Side-chain edits to a minibinder against a STAS domain-containing protein

The target, a STAS domain-containing protein from Alphaproteobacteria, presents a helical surface on which nonpolar side chains lie among charged and polar ones. A binder must cover the former while leaving the latter with hydrogen-bond partners or access to water. Here a 63-residue minibinder meets that surface with two helices.

Target sequence: MAEAADSRIVALPAIVDLDALDFVRDGLIEAVELGAVRVDASQVERVSTNALFMLVSAAETAKRNSVGFEISGASAPIKAAIDRLGLAHAFSGLMKG

Starting binder sequence: MSLLKKEQSKAFFNTAAKYIKNSGLSKEEKKEQIDIAKAGLKKIFDVDVTDEEIEEAVKNYKN

Predicted starting complex, target first:
């Protein structure tokens, strides 16, 4: 079964700040509409509180719509931010690798 | 606008309320986090909420 690998990976930029949130939000919504959300967090060097809230909210939206959601390659910086904000439980089961 | 965007904005609001309730922050720090969440809702989803709405959600959030 061939996989359409390039169709809907949402790649987070190195700096996920307020300026990045418009296009990341749009990418996440589009991926939900297409039926699977895959987030590549491997390049993240810095991430804002609101960016993490946006990721959790996208995962909840996907769940409500029976759409799979996973985060791959999460970097040490994004993992540390998740832990600092007490969001580890919200991201549990979403992280691959 | 889109239904998914509206759904996500509500989930964002609830995520922020949960964080603020469970954060262990001082009352002053929680006020600051409320302001940050309001800015995020406005920037990301074009949604306006009041401090009172977030404070009520924080108080009523069930752990």
């Amino acid at each position: 079964m061939a996989e359409a690998a390039d169709s809907r990976i949402v790649a987070l930029p190195a700096i996920v700040d307020l300026d990045a949130l418009d296009f990341v939000r749009d990418g996440l919504i589009e991926a939900v509409e297409l039926g699977a959300v895959r987030v590549d967090a491997s390049q993240v060097e810095r991430v804002s509180t609101n960016a993490l809230f946006m990721l959790v909210s996208a995962a909840e939206t996907a769940k409500r719509n029976s759409v799979g959601f996973e985060i791959s390659g999460a970097s040490a910086p994004i993992k540390a931010a998740i832990d600092r904000l007490g969001l580890a439980h919200a991201f549990s089961g979403l992280m691959k690798g | 606008m889109s239904l998914l965007k509206k759904e996500q904005s509500k989930a964002f609001f609830n995520t922020a309320a949960k964080y603020i309730k469970n954060s262990g922050l001082s009352k002053e720090e929680k006020k600051e986090q409320i302001d940050i969440a309001k800015a995020g809702l406005k920037k990301i989803f074009d949604v306006d909420v009041t401090d009172e709405e977030i404070e009520e959600a924080v108080k009523n959030y069930k752990n």

All structures and outcomes described here are computed, and none has been confirmed by experiment.

The first design changes binder Tyr19 to Trp and Gln33 to Phe. Tyr19, on helix 1, rests against target Phe53 and Leu85, while Gln33, on helix 2, only grazes target Thr49. Judged against the starting binder, the pair improves predicted binding, and both edits are kept. Trp19 adds contact with target Leu87 and a hydrogen bond to the Leu85 backbone, and Phe33 settles against Thr49. This comparison alone cannot divide the credit.

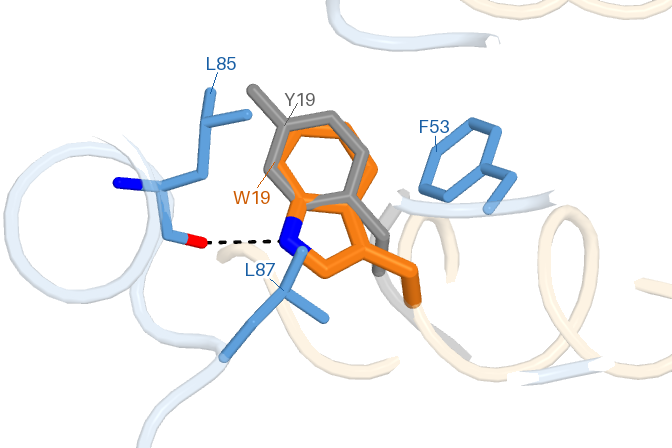
Tyr19 to Trp near target Phe53, Leu85 and Leu87, with the old side chain gray, the new one orange and target residues blue. The close-ups each come from a single predicted structure, whose polar contacts are dashed; only those that persist from model to model count as bonds in the text.

The next edit is Phe12 to Leu, on helix 1, where the ring lies against target Asn50, Phe53 and Met54. The predicted effect is strongly unfavorable, and Phe12 stays. Leucine no longer reaches Asn50, and binder Gln8 loses its hydrogen bonds to target Ser57 and the Met54 backbone. The larger ring probably helps seat this stretch of helix.

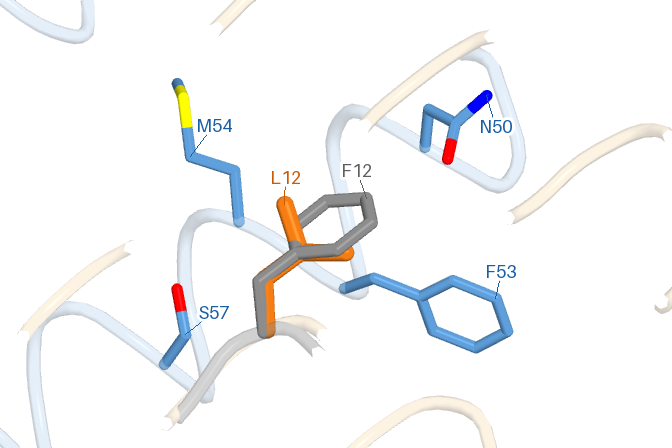
Phe12 to Leu, with target Asn50, Phe53, Met54 and Ser57.

Trp19 to Tyr restores the original residue where the indole meets target Phe53, Leu85 and Leu87. With this edit in place, modelled binding is about the same as for the best design so far, which keeps Trp19. Tyrosine now makes the same contacts, including the backbone hydrogen bond. Because this design differs from the start only by Phe33, that residue appears to account for the earlier gain.

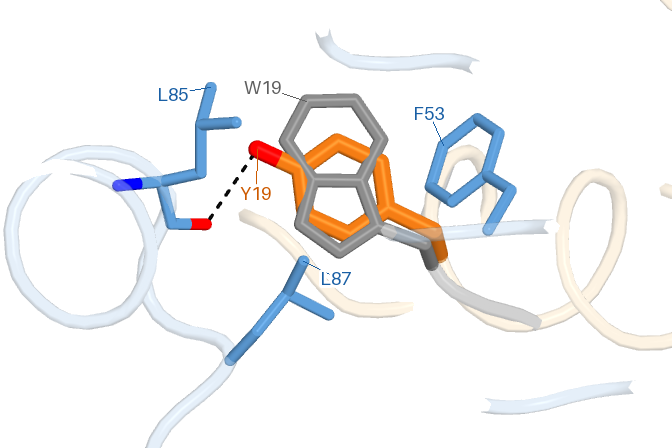
Trp19 to Tyr, with target Phe53, Leu85 and Leu87.

Ala11 to Glu is combined with Phe12 to Leu. On helix 1, Ala11 touches target Ser57 and Glu60, and Phe12 touches Asn50, Phe53 and Met54. This binder is predicted to fall far short of the best design so far and is set aside. It cannot be placed reliably on the target. Repulsion between binder Glu11 and target Glu60 is plausible, but Leu12 is already very damaging alone.

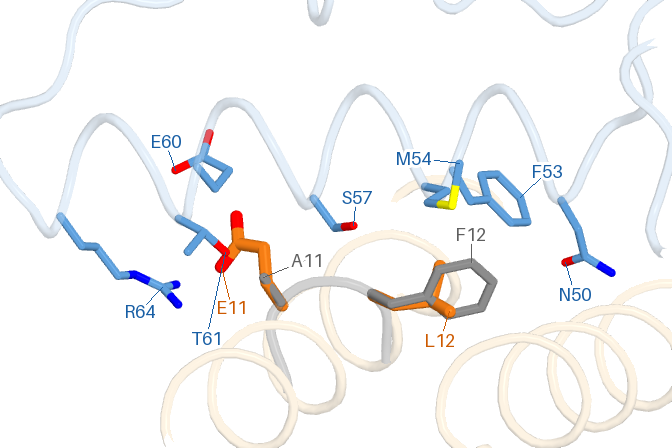
Ala11 to Glu and Phe12 to Leu, laid onto the earlier pose, with target residues including Phe53, Met54, Ser57 and Glu60.

Leu3 to Lys alters a helix 1 residue that has no persistent contact with the target. The edit confers essentially no change in predicted binding and is not adopted. Lysine also finds no partner, suggesting that the position can leave a charge in solvent.

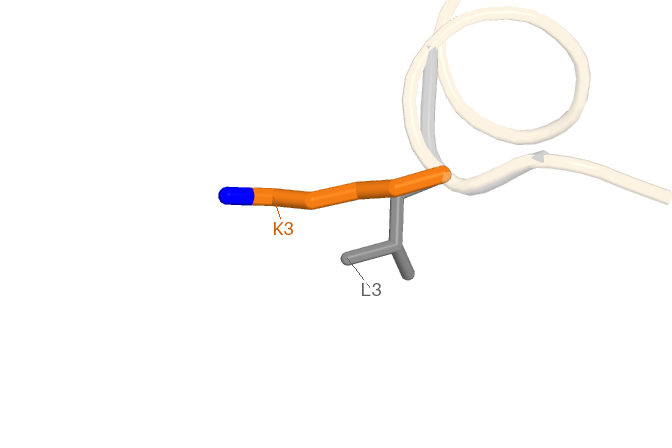
Leu3 to Lys, with no target residue near enough to draw.

On helix 2, Ile36 to Phe replaces a residue whose backbone hydrogen-bonds to target Asn50. The computed verdict is unfavorable, so Ile36 remains. The ring adds contact with target Thr49 and Asn50, and the hydrogen bond survives. Added contact need not mean a better fit, and the ring may crowd a spot where the chains already run close.

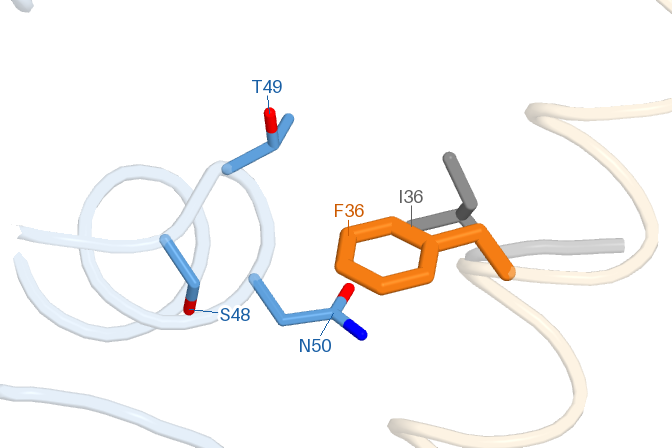
Ile36 to Phe, with target Ser48, Thr49 and Asn50.

Phe33 to Leu exchanges the binder ring lying on target Thr49 for a branched side chain. With leucine in place, predicted binding is weaker than for the best design so far, and the edit is dropped. Leu33 only brushes Thr49, and binder Gln8 loses its hydrogen bond to target Ser57. Neither change is a secure explanation, and that bond also disappears in the neutral Tyr19 design.

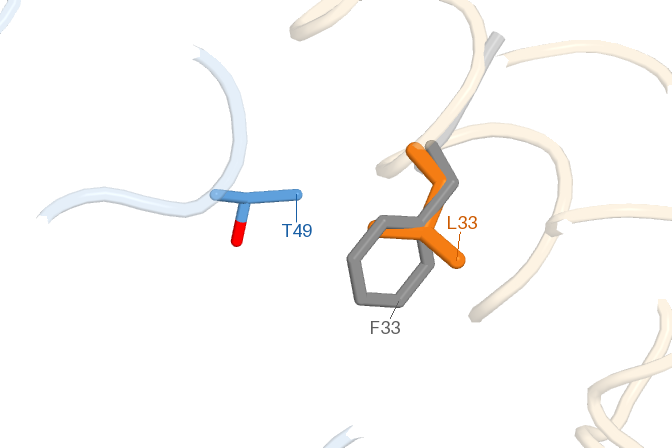
Phe33 to Leu, with target Thr49.

Gln8 to Trp changes a helix 1 residue that touches target Ser57 and Ala58 and hydrogen-bonds to Ser57 and the Met54 backbone. The binder is predicted to outperform the best design so far, and Trp8 is carried forward. The indole keeps a hydrogen bond to Ser57 and spreads across target Arg25, Leu28, Ile29, Met54, Ser57, Ala58 and Thr61. Burying this largely nonpolar patch probably outweighs losing the Met54 bond, the contact of binder Leu4 with target Glu33, and the packing of binder Lys5 and Phe45 against Arg25.

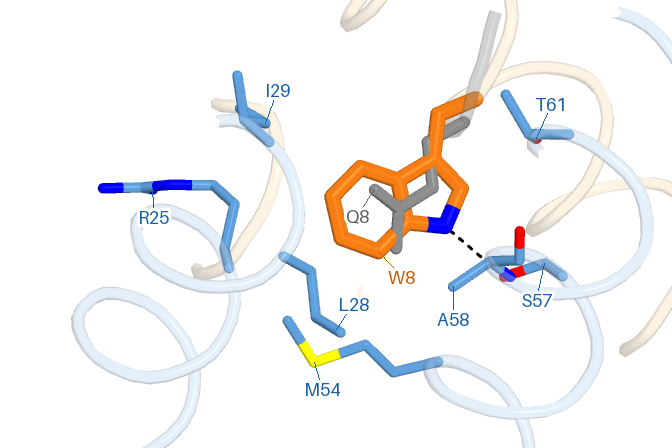
Gln8 to Trp, with target Arg25, Leu28, Ile29, Met54, Ser57, Ala58 and Thr61.

Another design pairs Ala11 to Lys with Phe12 to Arg, replacing the methyl group against target Ser57 and the ring against Asn50, Phe53 and Met54. Together the edits greatly diminish predicted binding, and neither is kept. No dependable bound arrangement emerges. A charge facing Phe53 and Met54 would be costly to bury, although the two effects cannot be separated.

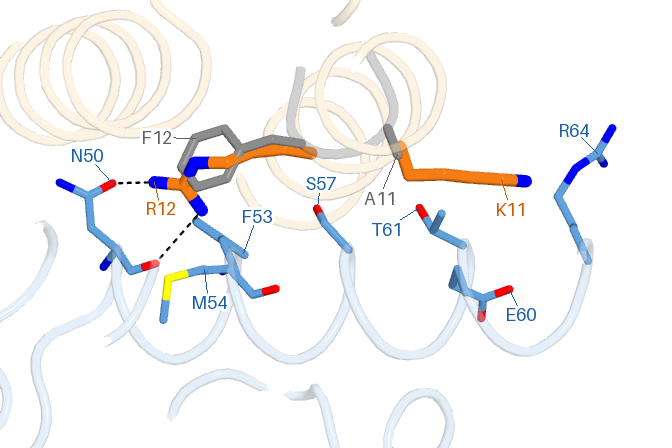
Ala11 to Lys and Phe12 to Arg, with target residues including Asn50, Phe53, Met54 and Ser57.

Phe33 to Gly removes the binder side chain that covers target Thr49. The predicted effect is neutral, and Phe33 is retained. Glycine makes no lasting contact, binder Ile36 comes to rest on Thr49, and binder Trp19 loses its packing against target Leu85. The ring may matter less now that Trp8 is present, but the contacts do not establish why glycine is tolerated when leucine is not.

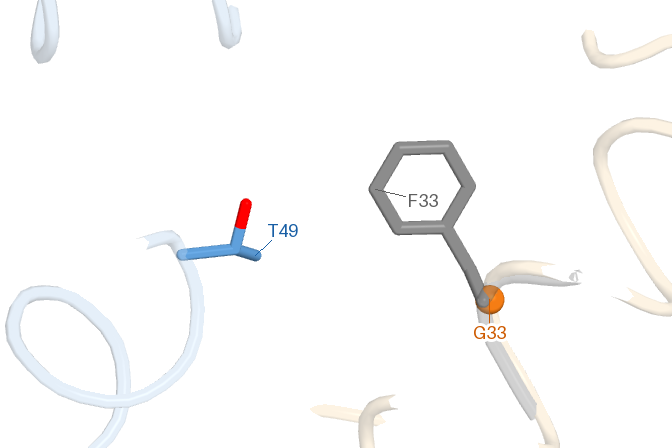
Phe33 to Gly, with target Thr49.

Ile36 to Val shortens the binder residue whose backbone bonds to target Asn50. With valine in place, expected binding roughly matches the best design so far, and Ile36 stays. The hydrogen bond persists, and the extra carbon of isoleucine seems to contribute little.

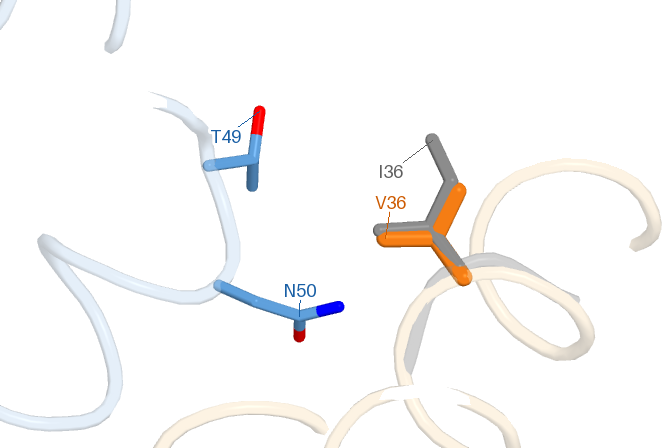
Ile36 to Val, with target Thr49 and Asn50.

Near the start of helix 1, Leu4 to Lys replaces a side chain nestled against target Ile29 and Val32. This binder is computed to underperform the best design so far and is discarded. Lysine leaves both residues and only skims target Asn65, so the likely cost is lost hydrophobic contact.

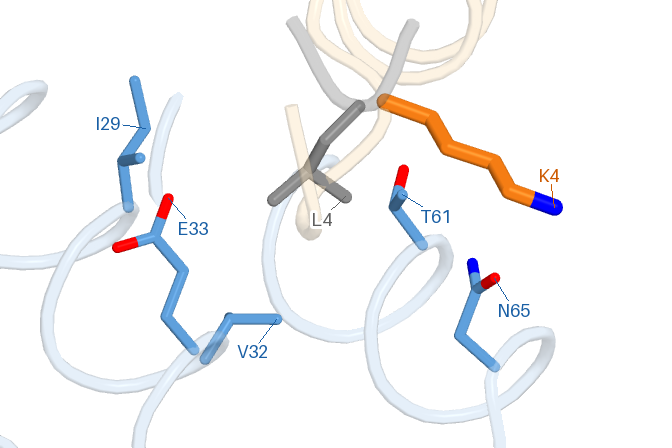
Leu4 to Lys, with target Ile29, Val32, Glu33, Thr61 and Asn65.

Ile36 to Tyr places a phenol where the binder backbone bonds to target Asn50. Judged against the best design so far, it sharply reduces predicted binding and is rejected. Tyrosine keeps that bond, lies against target Thr49 and Asn50, and hydrogen-bonds to their backbone, while binder Trp8 gains a bond to the target Met54 backbone. However, binder Trp19 and Phe33 lose their packing against target Leu85 and Thr49, respectively. As with phenylalanine, bulk here probably disturbs the fit.

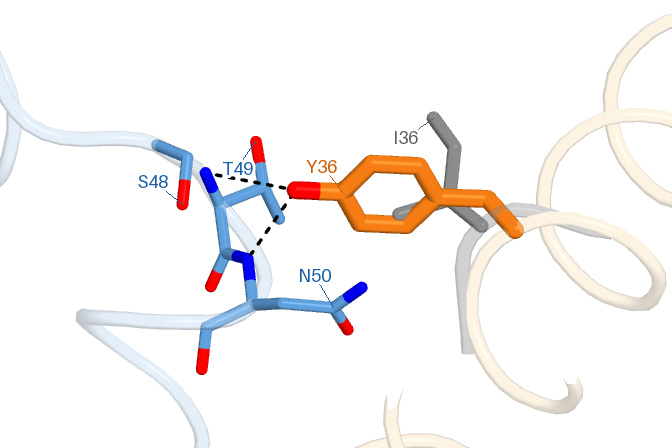
Ile36 to Tyr, with target Ser48, Thr49 and Asn50.

Lys5 to Tyr changes a helix 1 residue that touches target Ile29 and sits near the like charge of target Arg25. The modelled verdict is unfavorable, and Lys5 remains. Tyrosine contacts both residues and removes the apparent repulsion, so the contacts do not explain the result.

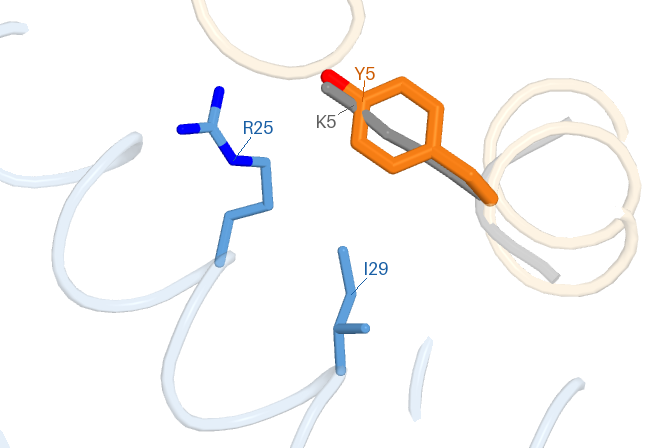
Lys5 to Tyr, with target Arg25 and Ile29.

Ala17 to Val enlarges a helix 1 residue with no regular partner on the target. With valine in place, predicted binding is stronger than for the best design so far, and the edit is kept. Val17 makes no sustained target contact either. It may improve packing within the binder, but the interface offers no direct explanation.

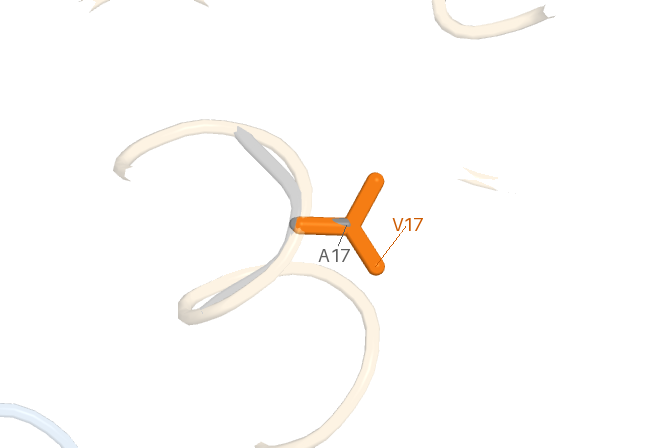
Ala17 to Val, with no target residue near enough to draw.

Trp19 to Phe replaces the binder indole that touches target Phe53, Leu85 and Leu87 and bonds to the Leu85 backbone. The binder is predicted to perform like the best design so far, so Trp19 stays. Phenylalanine gives up Leu87 and the hydrogen bond, while binder Phe33 gains contact with Leu85. An aromatic ring over Phe53 and Leu85 appears sufficient.

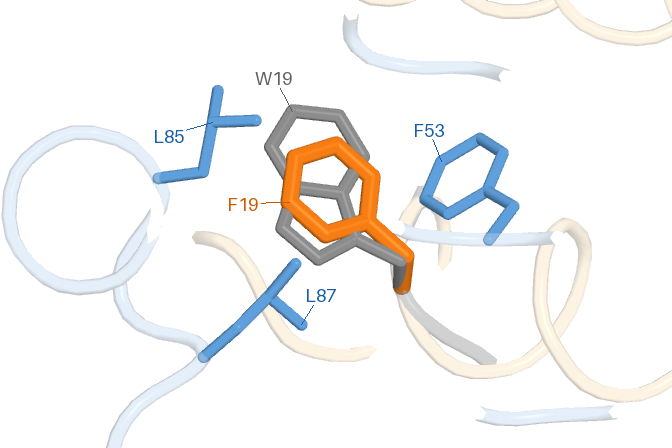
Trp19 to Phe, with target Phe53, Leu85 and Leu87.

Leu4 to Gln puts an amide where the binder meets target Ile29 and Val32. The edit diminishes predicted binding and is not taken up. Glutamine holds no stable contact, and binder Trp8 loses target Thr61. Binder Met1 now reaches target Asn65, and binder Leu3 reaches Val32 and Thr61, but these contacts apparently cannot replace the nonpolar fit of Leu4.

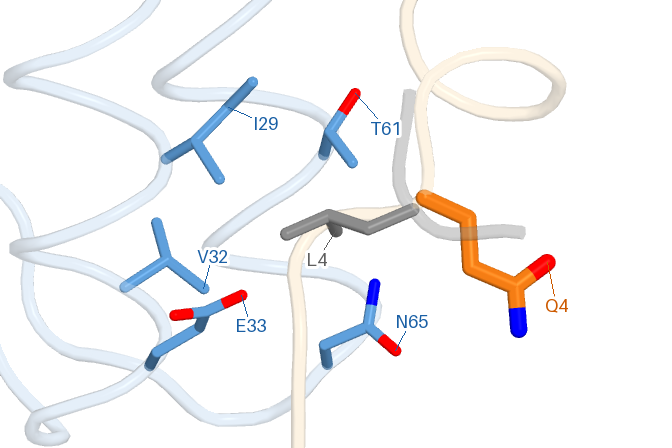
Leu4 to Gln, with target Ile29, Val32, Glu33, Thr61 and Asn65.

Phe12 to Tyr comes together with Ala37 to Ser. Phe12 lies against target Asn50, Phe53 and Met54, and Ala37, on helix 2, just reaches Asn50. The computed verdict is neutral, and neither edit is adopted. Tyr12 stays on Phe53 and Met54 and hydrogen-bonds to Asn50, while Ser37 grazes Asn50 and Phe53. Keeping the ring probably preserves the fit, though offsetting effects cannot be excluded.

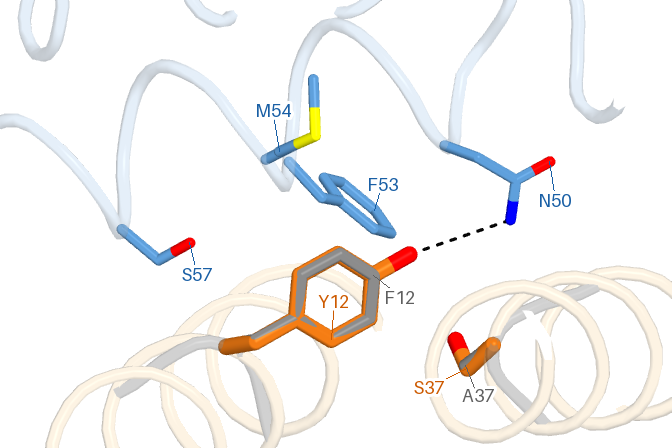
Phe12 to Tyr and Ala37 to Ser, with target Asn50, Phe53, Met54 and Ser57.

The best design overall carries Gln8 to Trp, Ala17 to Val, Tyr19 to Trp and Gln33 to Phe. It is predicted to bind far better than the start, and its interface is modelled with confidence.

Final binder sequence: MSLLKKEWSKAFFNTAVKWIKNSGLSKEEKKEFIDIAKAGLKKIFDVDVTDEEIEEAVKNYKN

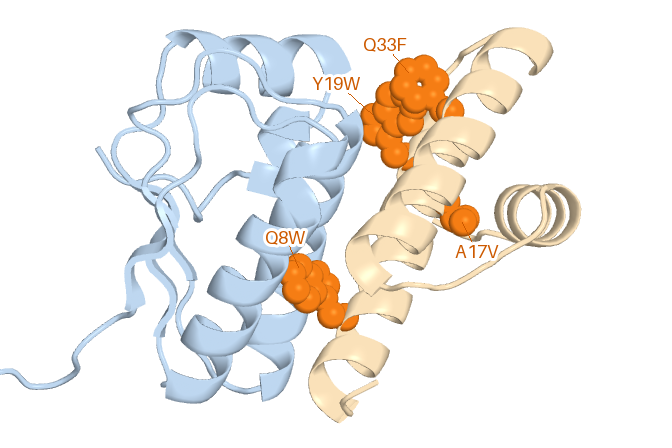
The whole final complex, with the target pale blue, the binder pale orange and side chains that differ from the start as orange spheres.

For this target, the predictions favor a nonpolar, largely aromatic face on binder helix 1. Leucine at position 4 covers target Ile29 and Val32, tryptophan at 8 spans the patch around Leu28, Met54 and Ala58, and an aromatic ring at 12 meets Phe53 and Met54. At binder position 19, tryptophan, tyrosine and phenylalanine serve similarly. On helix 2, isoleucine or valine suits position 36, whose backbone bonds to target Asn50. Phenylalanine at 33 appears helpful early but is dispensable in the Trp8 design, and valine is favored over alanine at 17, outside the interface. Binder Lys43 forms a salt bridge with target Asp22, and binder Ile44 lies against target Leu21, Arg25 and Met54, although no edit tests either.

The predictions disfavor lysine or glutamine at binder position 4, tyrosine at 5, leucine at 12 and aromatic bulk at 36, as well as a charge at 11 combined with loss of the ring at 12. They reward side chains that match the available nonpolar surface more reliably than they reward additional hydrogen bonds.